# Shaping a nanobody against a DUF4157 domain-containing protein

The starting design is a 116-residue nanobody set against a DUF4157 domain-containing protein from Micromonosporaceae, possibly just one domain of it. All structures and outcomes here are computed, not measured, and real binding may differ.

Target: MTTPPPPDPAPDPTAGPRGRPALRRWPLARSVLTAVNGTTLAGLAVAVLTGAKVRRGRHGILVAEGYRRKVPPATCFTVGSVIITRRSADWLLHEGRAELLAHESRHAGQYAVLGPLFWPAYWAACGYSYLMTGSYGSRNVFERHAGLERGGYADAPLRPWARKLSRNRNP

Starting nanobody: QVQLVESGGGLVRTGGSLRLSCAASGSISNIYSMKWYRQAPGLQREWIATILSSGRVYYASSVEGRFTGSRENEETVYLYLNNLEPEDTAVYYCEVLMYHDADEYWGQGTQVTVSS

Co-folded model of the target and the binder:
């Protein structure tokens, strides 16, 4: 099979929380919700405490650039409506990274919907994914919702013992 | 650690075609996307295409319709350059971003020269 896949529509960082076409005002609603529920303030606090410089992004997203800590071991991550990156804001906002911006913007939507409850839910999803695959992201429902490929996650295979359990449940 | 090798560059005339390849080696198990860039002398590096693990490809508007990206397997991608113009003259680079390893991996590049 060598036929290229059909062209994708450009990644849409304004997409709604379940990937449906966004309301015209979803980016505003997302920003307001993450401000009200305190998760954007948490993201700004992380930026200040780690020395990252906050810049305006697009569609109600803020970018904290120049993050120098080694934890988490990721090029960028999202807290509320703040995307925190080891690179510059220009690097993240470049058209060549529209898929990454869309992935992280989906996380901002998750924060808007769940507020501070996102953290325990996400951590639990990380644990589940790690137990099943050895990867914190491959079976994490929040990472799959944000788009595994767009966030740079592999779709890791189930561990041998988990695969055996799956076969028993679905003969 | 990942090593990237680009190949397939060369000298072609306007209207010609080339196929570039990028092969990754080393600890490649977490390669999720591979991207093509180019840099002409004195200019900033320009993004060309992103090839996802599924084979989906996103293109810069400057090359859409003329260049085609494809993935052969988890470690090898191609970039087909068609209808080349002198302004396409540049060193073409392959980049891998591994989300779990905050580092960027780049190849040494392959020169493409388009004569008028």
């Amino acid at each position: 099979m060598t036929t290229p896949p059909p062209p994708d529509p450009a990644p849409d960082p304004t997409a709604g929380p379940r990937g449906r076409p966004a309301l015209r005002r979803w980016p505003l609603a997302r920003s307001v919700l993450t401000a009200v529920n305190g998760t954007t303030l948490a993201g700004l606090a992380v930026a200040v405490l780690t020395g990252a410089k906050v810049r305006r992004g697009r569609h109600g997203i803020l970018v904290a650039e120049g993050y120098r800590r080694k934890v988490p071991p990721a090029t960028c991550f999202t807290v509320g409506s703040v995307i925190i990156t080891r690179r510059s804001a220009d690097w993240l906002l470049h058209e060549g990274r529209a898929e990454l911006l869309a992935h992280e913007s989906r996380h901002a939507g998750q924060y808007a919907v769940l507020g501070p409850l996102f953290w325990p839910a996400y951590w639990a999803a990380c644990g589940y994914s790690y137990l099943m695959t050895g990867s914190y992201g491959s079976r994490n429902v929040f990472e799959r919702h944000a788009g595994l490929e767009r966030g740079g996650y592999a779709d890791a295979p189930l561990r041998p013992w988990a695969r055996k359990l799956s076969r028993n449940r679905n003969p | 650690q990942v090593q990237l090798v680009e190949s397939g560059g060369g000298l072609v005339r306007t209207g010609g075609s080339l196929r570039l390849s990028c092969a990754a080696s080393g600890s490649i198990s977490n390669i999720y996307s591979m991207k093509w860039y180019r840099q002409a002398p004195g200019l900033q590096r320009e993004w060309i295409a992103t090839i996802l693990s599924s084979g989906r490809v996103y293109y810069a508007s400057s090359v859409e319709g003329r260049f085609t990206g494809s993935r052969e397997n988890e470690e090898t991608v191609y970039l087909y350059l068609n209808n080349l113009e002198p302004e396409d003259t540049a060193v073409y680079y392959c980049e891998v971003l591994m989300y779990h390893d905050a580092d960027e991996y780049w190849g040494q590049g392959t020169q493409v020269t388009v004569s008028s």

Numbering runs sequentially along each chain, not by an antibody scheme. The nanobody's CDR1 reaches target G96, E99 and G152–A154, while CDR2 meets target D8, P11 and E149. CDR3 spreads across target T75, R86, R87, W91, R97 and G151–Y153, and the framework touches target H94–R97. Each mutant is compared with the baseline, the best design so far.

## Y58→H

Problem: Binder Y58, in CDR2, rests against target D8 and P11. Suppose someone swaps in histidine. Is that a predicted upgrade for binding?

Solution: No, a large downgrade. The model finds no reliable placement for the nanobody. The smaller, more polar ring may suit this proline-rich loop poorly.

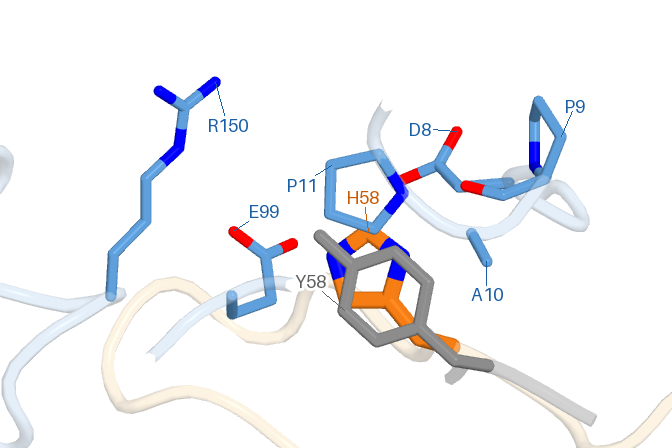
Y58→H near target D8–P11, E99 and R150, with the old side chain gray, the new one orange and target residues blue. Dashes in these pictures mark polar contacts in a single prediction; the text follows the consensus of the predictions, so the two can differ.

## L52→S

Problem: Binder L52, in CDR2, leans on target E149. Can you tell whether serine improves or worsens predicted binding?

Solution: It worsens it sharply, leaving the binding position uncertain. Leucine may shield the neighboring hydrogen bonds from binder S53 and S54 to target E149.

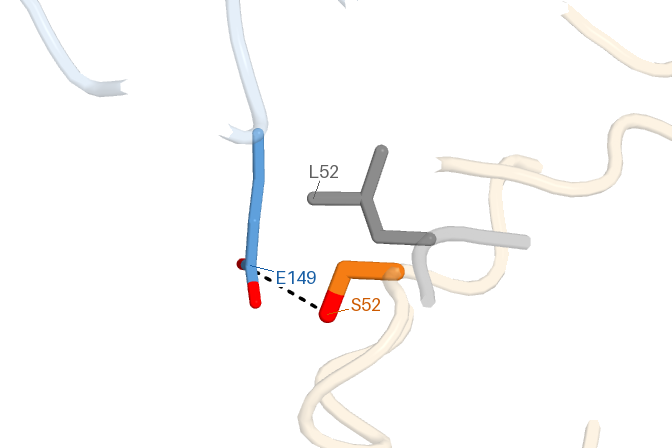
L52→S beside target E149.

## E104→D

Problem: Binder E104, in CDR3, forms salt bridges with target R87 and R97 and a hydrogen bond to W91. Does aspartate bring stronger predicted binding?

Solution: No, it roughly matches the baseline. The shorter acid keeps only the bridge to target R87, suggesting that the other links are dispensable.

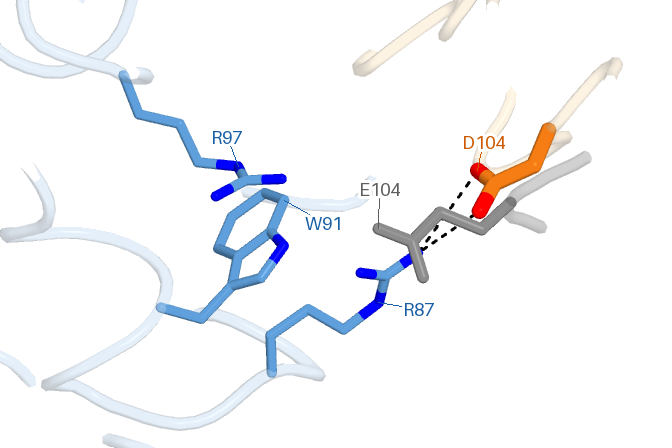
E104→D with target R87, W91 and R97.

## H100→I

Problem: Binder H100, in CDR3, lies against target Y153. Predicted gain, loss or no change from isoleucine?

Solution: Gain, and I100 joins the baseline. It only grazes target P73, while binder A102 shifts from target R86 to T75. The loop may settle differently, but the contacts offer no clear explanation.

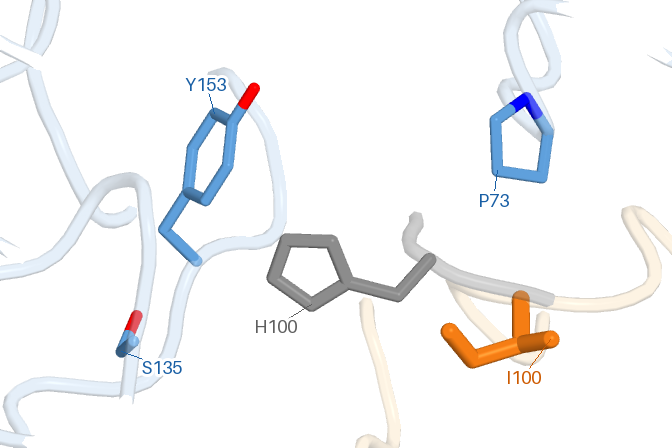
H100→I with target P73, S135 and Y153.

## A102→D

Problem: Binder A102, in CDR3, touches target T75, and its backbone hydrogen-bonds to R87. Suppose aspartate goes in. Is that an expected upgrade?

Solution: Yes, a large one, and D102 is carried forward. It hydrogen-bonds to target T75, touches R86 and forms a salt bridge with R87. A negative charge probably suits these adjacent arginines.

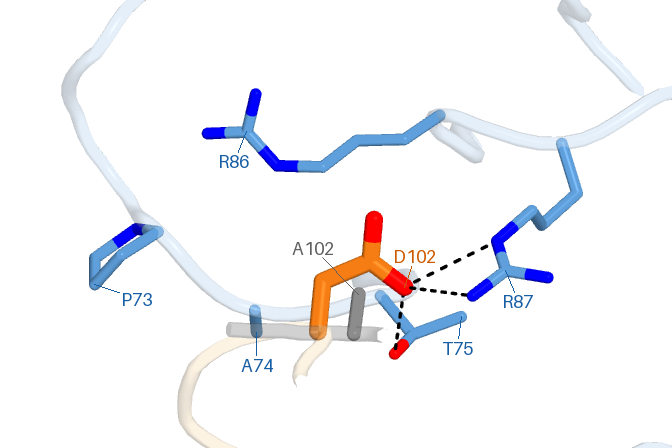
A102→D with target P73–T75, R86 and R87.

## Y99→F

Problem: Binder Y99, in CDR3, now touches target T75, L100 and G151 and hydrogen-bonds to R97 and E99. Does phenylalanine improve or worsen modelled binding?

Solution: It worsens it greatly. The ring stays in contact and the backbone still bonds to target T75, but the bonds to R97 and E99 vanish. The missing hydroxyl is the likely cause.

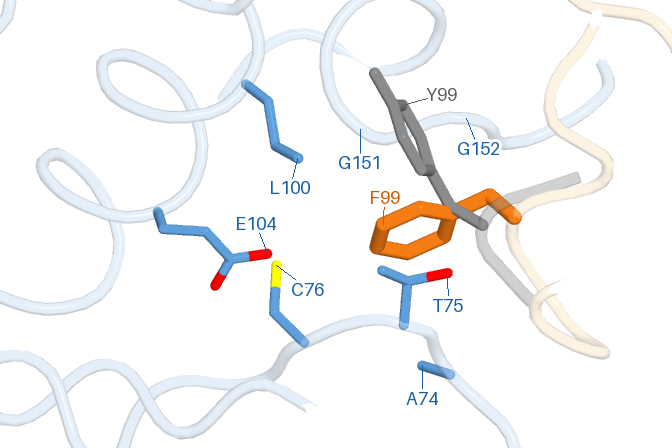
Y99→F among target A74–C76, L100, E104, G151 and G152.

## K35→Y

Problem: Binder K35, in CDR1, hydrogen-bonds to the backbone of target G96, forms a salt bridge with E99 and lies against the like-charged R97. Does tyrosine strengthen predicted binding?

Solution: No, it weakens considerably. Tyrosine merely brushes target G96 and R97, and binder S53 and S54 each lose a hydrogen bond to target E149. Losing the hold on G96 and R97 may unseat the nanobody.

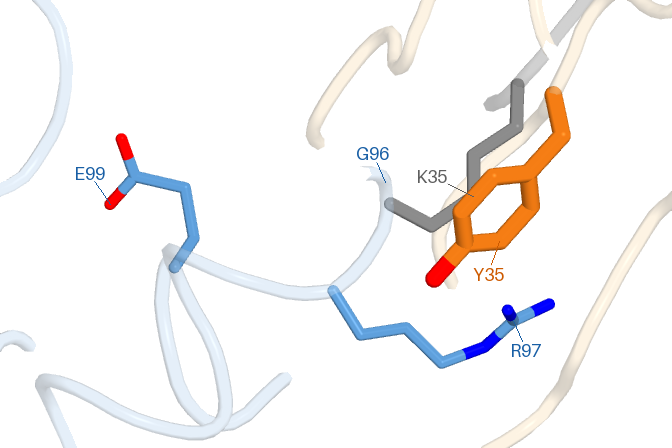
K35→Y with target G96, R97 and E99.

## D102→T

Problem: Binder D102 hydrogen-bonds to target T75, touches R86 and pairs with R87. Computed gain, loss or no change from threonine?

Solution: A large loss. Threonine still touches target T75 and R86, but only its backbone bonds to R87. Polarity without charge seems insufficient.

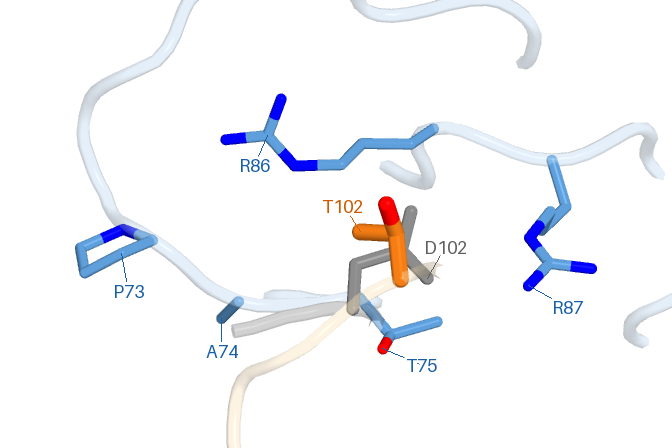
D102→T with target P73–T75, R86 and R87.

## L97→A

Problem: Binder L97, in CDR3, sits against target R87 and W91. Suppose it shrinks to alanine. Is that a predicted upgrade?

Solution: No, more of a wash, so leucine stays. Alanine gives up those contacts and scarcely reaches target R97. The extra bulk apparently contributes little.

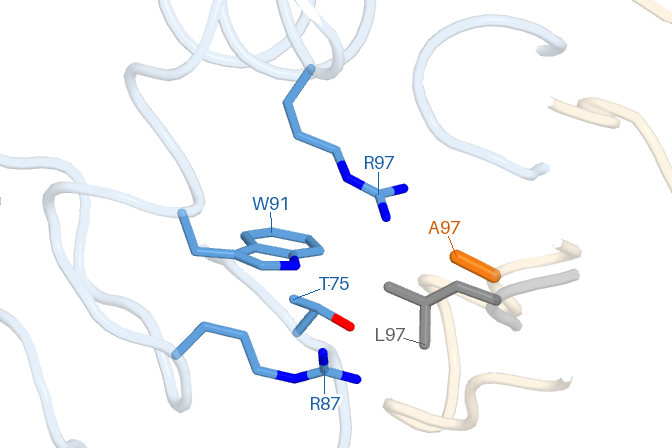
L97→A with target T75, R87, W91 and R97.

## K35→W

Problem: Binder K35 engages target G96, R97 and E99. Can you tell whether tryptophan improves or worsens expected binding?

Solution: Neither; it looks neutral, and lysine stays. Tryptophan loses the salt bridge but, unlike tyrosine, keeps the hydrogen bond to target G96 and the contact with R97. These may matter more than charge, though new contacts from binder I31 to target G152 and Y153 could also compensate.

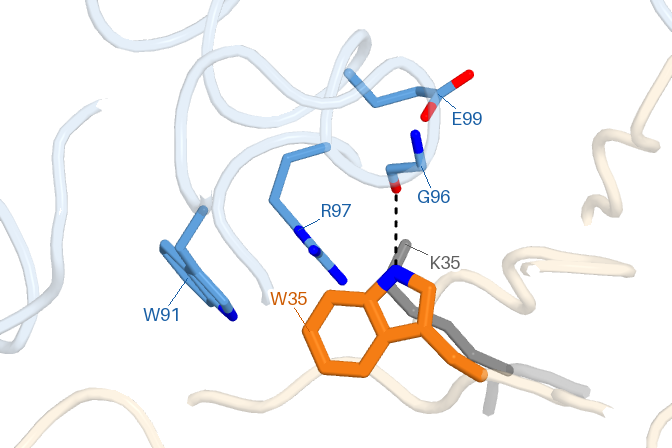
K35→W with target W91, G96, R97 and E99.

## Y58→A

Problem: Binder Y58 now lies along target D8–P11. Does alanine bring stronger modelled binding?

Solution: No, it weakens. Alanine leaves that loop and barely reaches target E99, and the salt bridges from binder K35 and E95 disappear. Tyrosine's broad ring probably braces this side, though the contacts do not explain why histidine's penalty, on an earlier baseline, is larger.

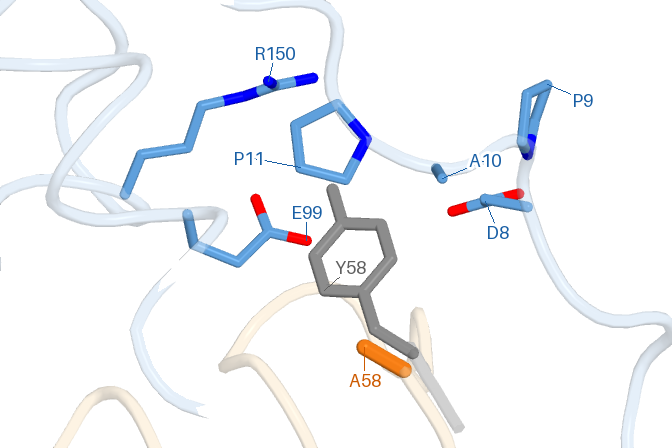
Y58→A near target D8–P11, E99 and R150.

## Y32→V

Problem: Binder Y32, in CDR1, covers target G152, Y153 and A154. Predicted gain, loss or no change from valine?

Solution: Gain, and V32 enters the baseline. It keeps those contacts and adds target E149. A compact, branched side chain may nestle better where the target's helix gives way to loop.

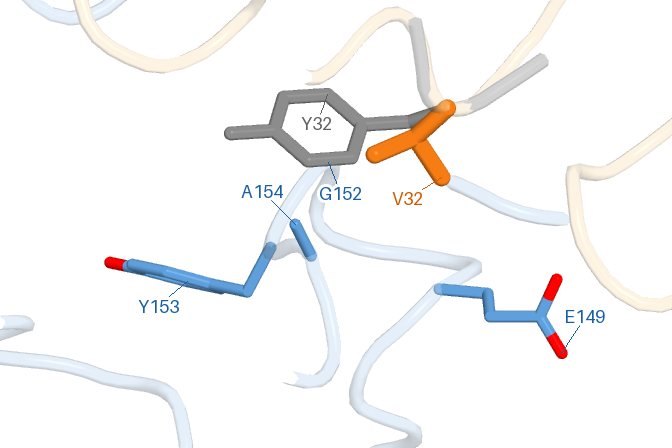
Y32→V with target E149 and G152–A154.

## R56→K

Problem: Binder R56, in CDR2, forms a salt bridge with target D8. Suppose lysine replaces it. Is that an expected upgrade?

Solution: No, about even, so arginine stays. Lysine touches target D8 without forming the bridge, which therefore seems to add little.

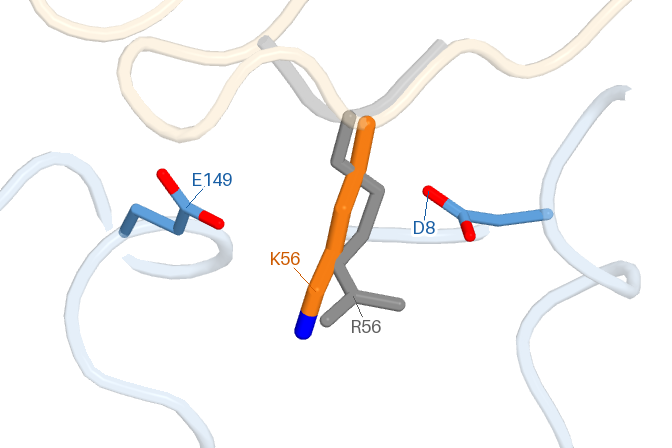
R56→K with target D8 and E149.

## E104→D on the updated baseline

Problem: Binder E104 now pairs only with target R87. Does aspartate improve or worsen predicted binding?

Solution: Neither, and glutamate stays. The salt bridge survives, so either acid appears to have enough reach.

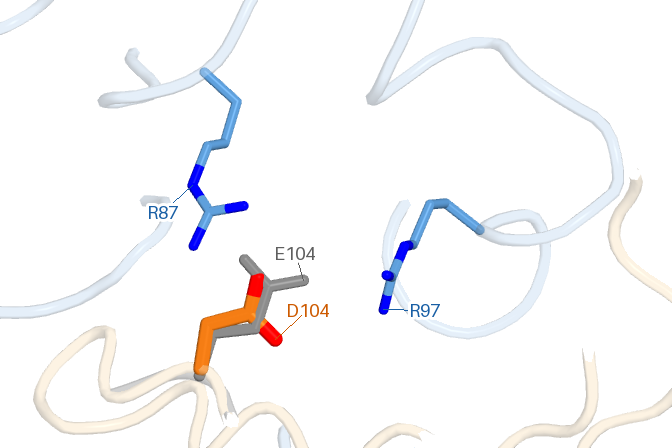
E104→D with target R87 and R97.

## I100→H

Problem: Binder I100 now touches target Y153 and shares a backbone hydrogen bond with A74. Does restoring histidine strengthen computed binding?

Solution: No, it about matches the baseline, which keeps isoleucine. Histidine retains both interactions and adds a hydrogen bond to the backbone of target G152. Isoleucine's earlier advantage seems to depend on the surrounding residues.

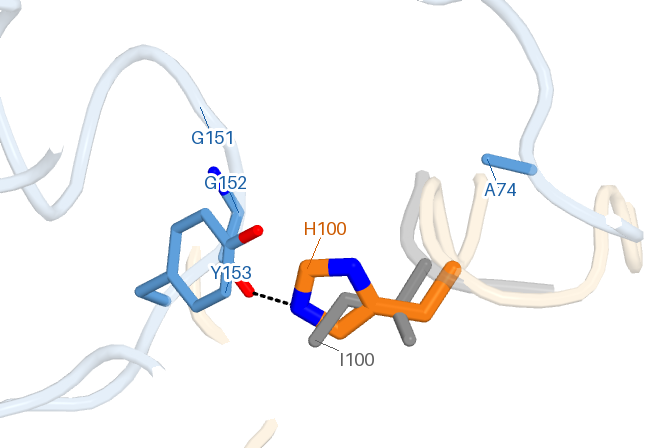
I100→H with target A74 and G151–Y153.

## D102→A

Problem: Binder D102 still engages target T75, R86 and R87. Predicted gain, loss or no change from restoring alanine?

Solution: A large loss. Alanine only touches target T75, and binder Y99 loses its hydrogen bond to target R97. As the threonine mutant also suggests, the acid probably anchors CDR3.

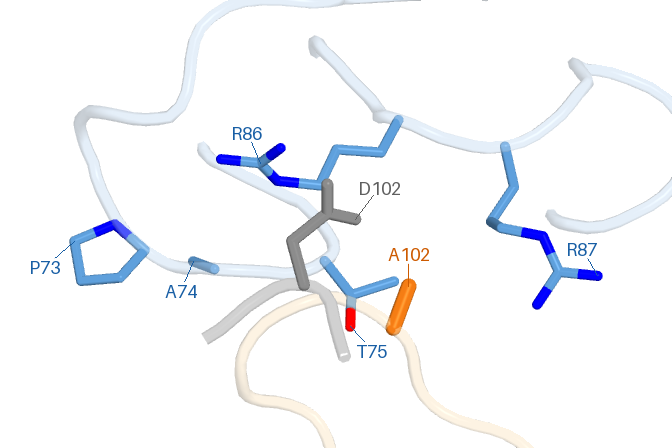
D102→A with target P73–T75, R86 and R87.

## What this target wants

The best design carries Y32→V, H100→I and A102→D. It is predicted to bind far better than the start, with a confidently modelled interface.

Final nanobody: QVQLVESGGGLVRTGGSLRLSCAASGSISNIVSMKWYRQAPGLQREWIATILSSGRVYYASSVEGRFTGSRENEETVYLYLNNLEPEDTAVYYCEVLMYIDDDEYWGQGTQVTVSS

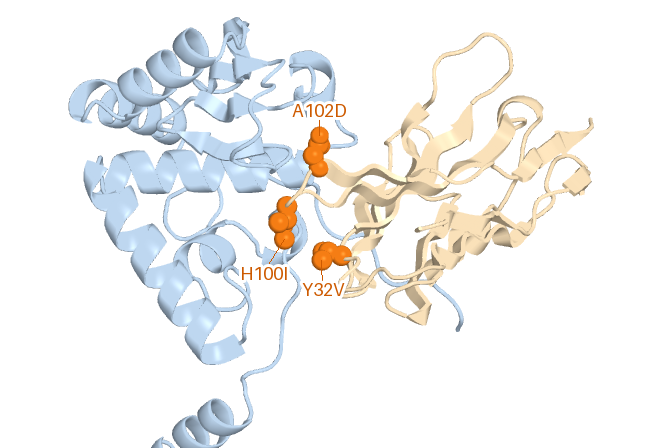
The final complex, with the target pale blue, the binder pale orange and side chains that differ from the start as orange spheres.

The predictions favor aspartate at binder position 102, facing target T75, R86 and R87, and tyrosine at 99, bonding to target R97 and E99. They favor tyrosine at 58 along the target's proline-rich loop, leucine at 52 beside target E149, and compact valine at 32 against target G152–A154. Binder position 35 seems to need a side chain that hydrogen-bonds to target G96 and contacts R97, as lysine and tryptophan do.

Other binder positions look more forgiving: arginine or lysine at 56, leucine or alanine at 97, either acid at 104 and, in the final setting, isoleucine or histidine at 100. The predictions argue against uncharged alanine or threonine at 102, phenylalanine at 99, histidine or alanine at 58, serine at 52 and tyrosine at 35.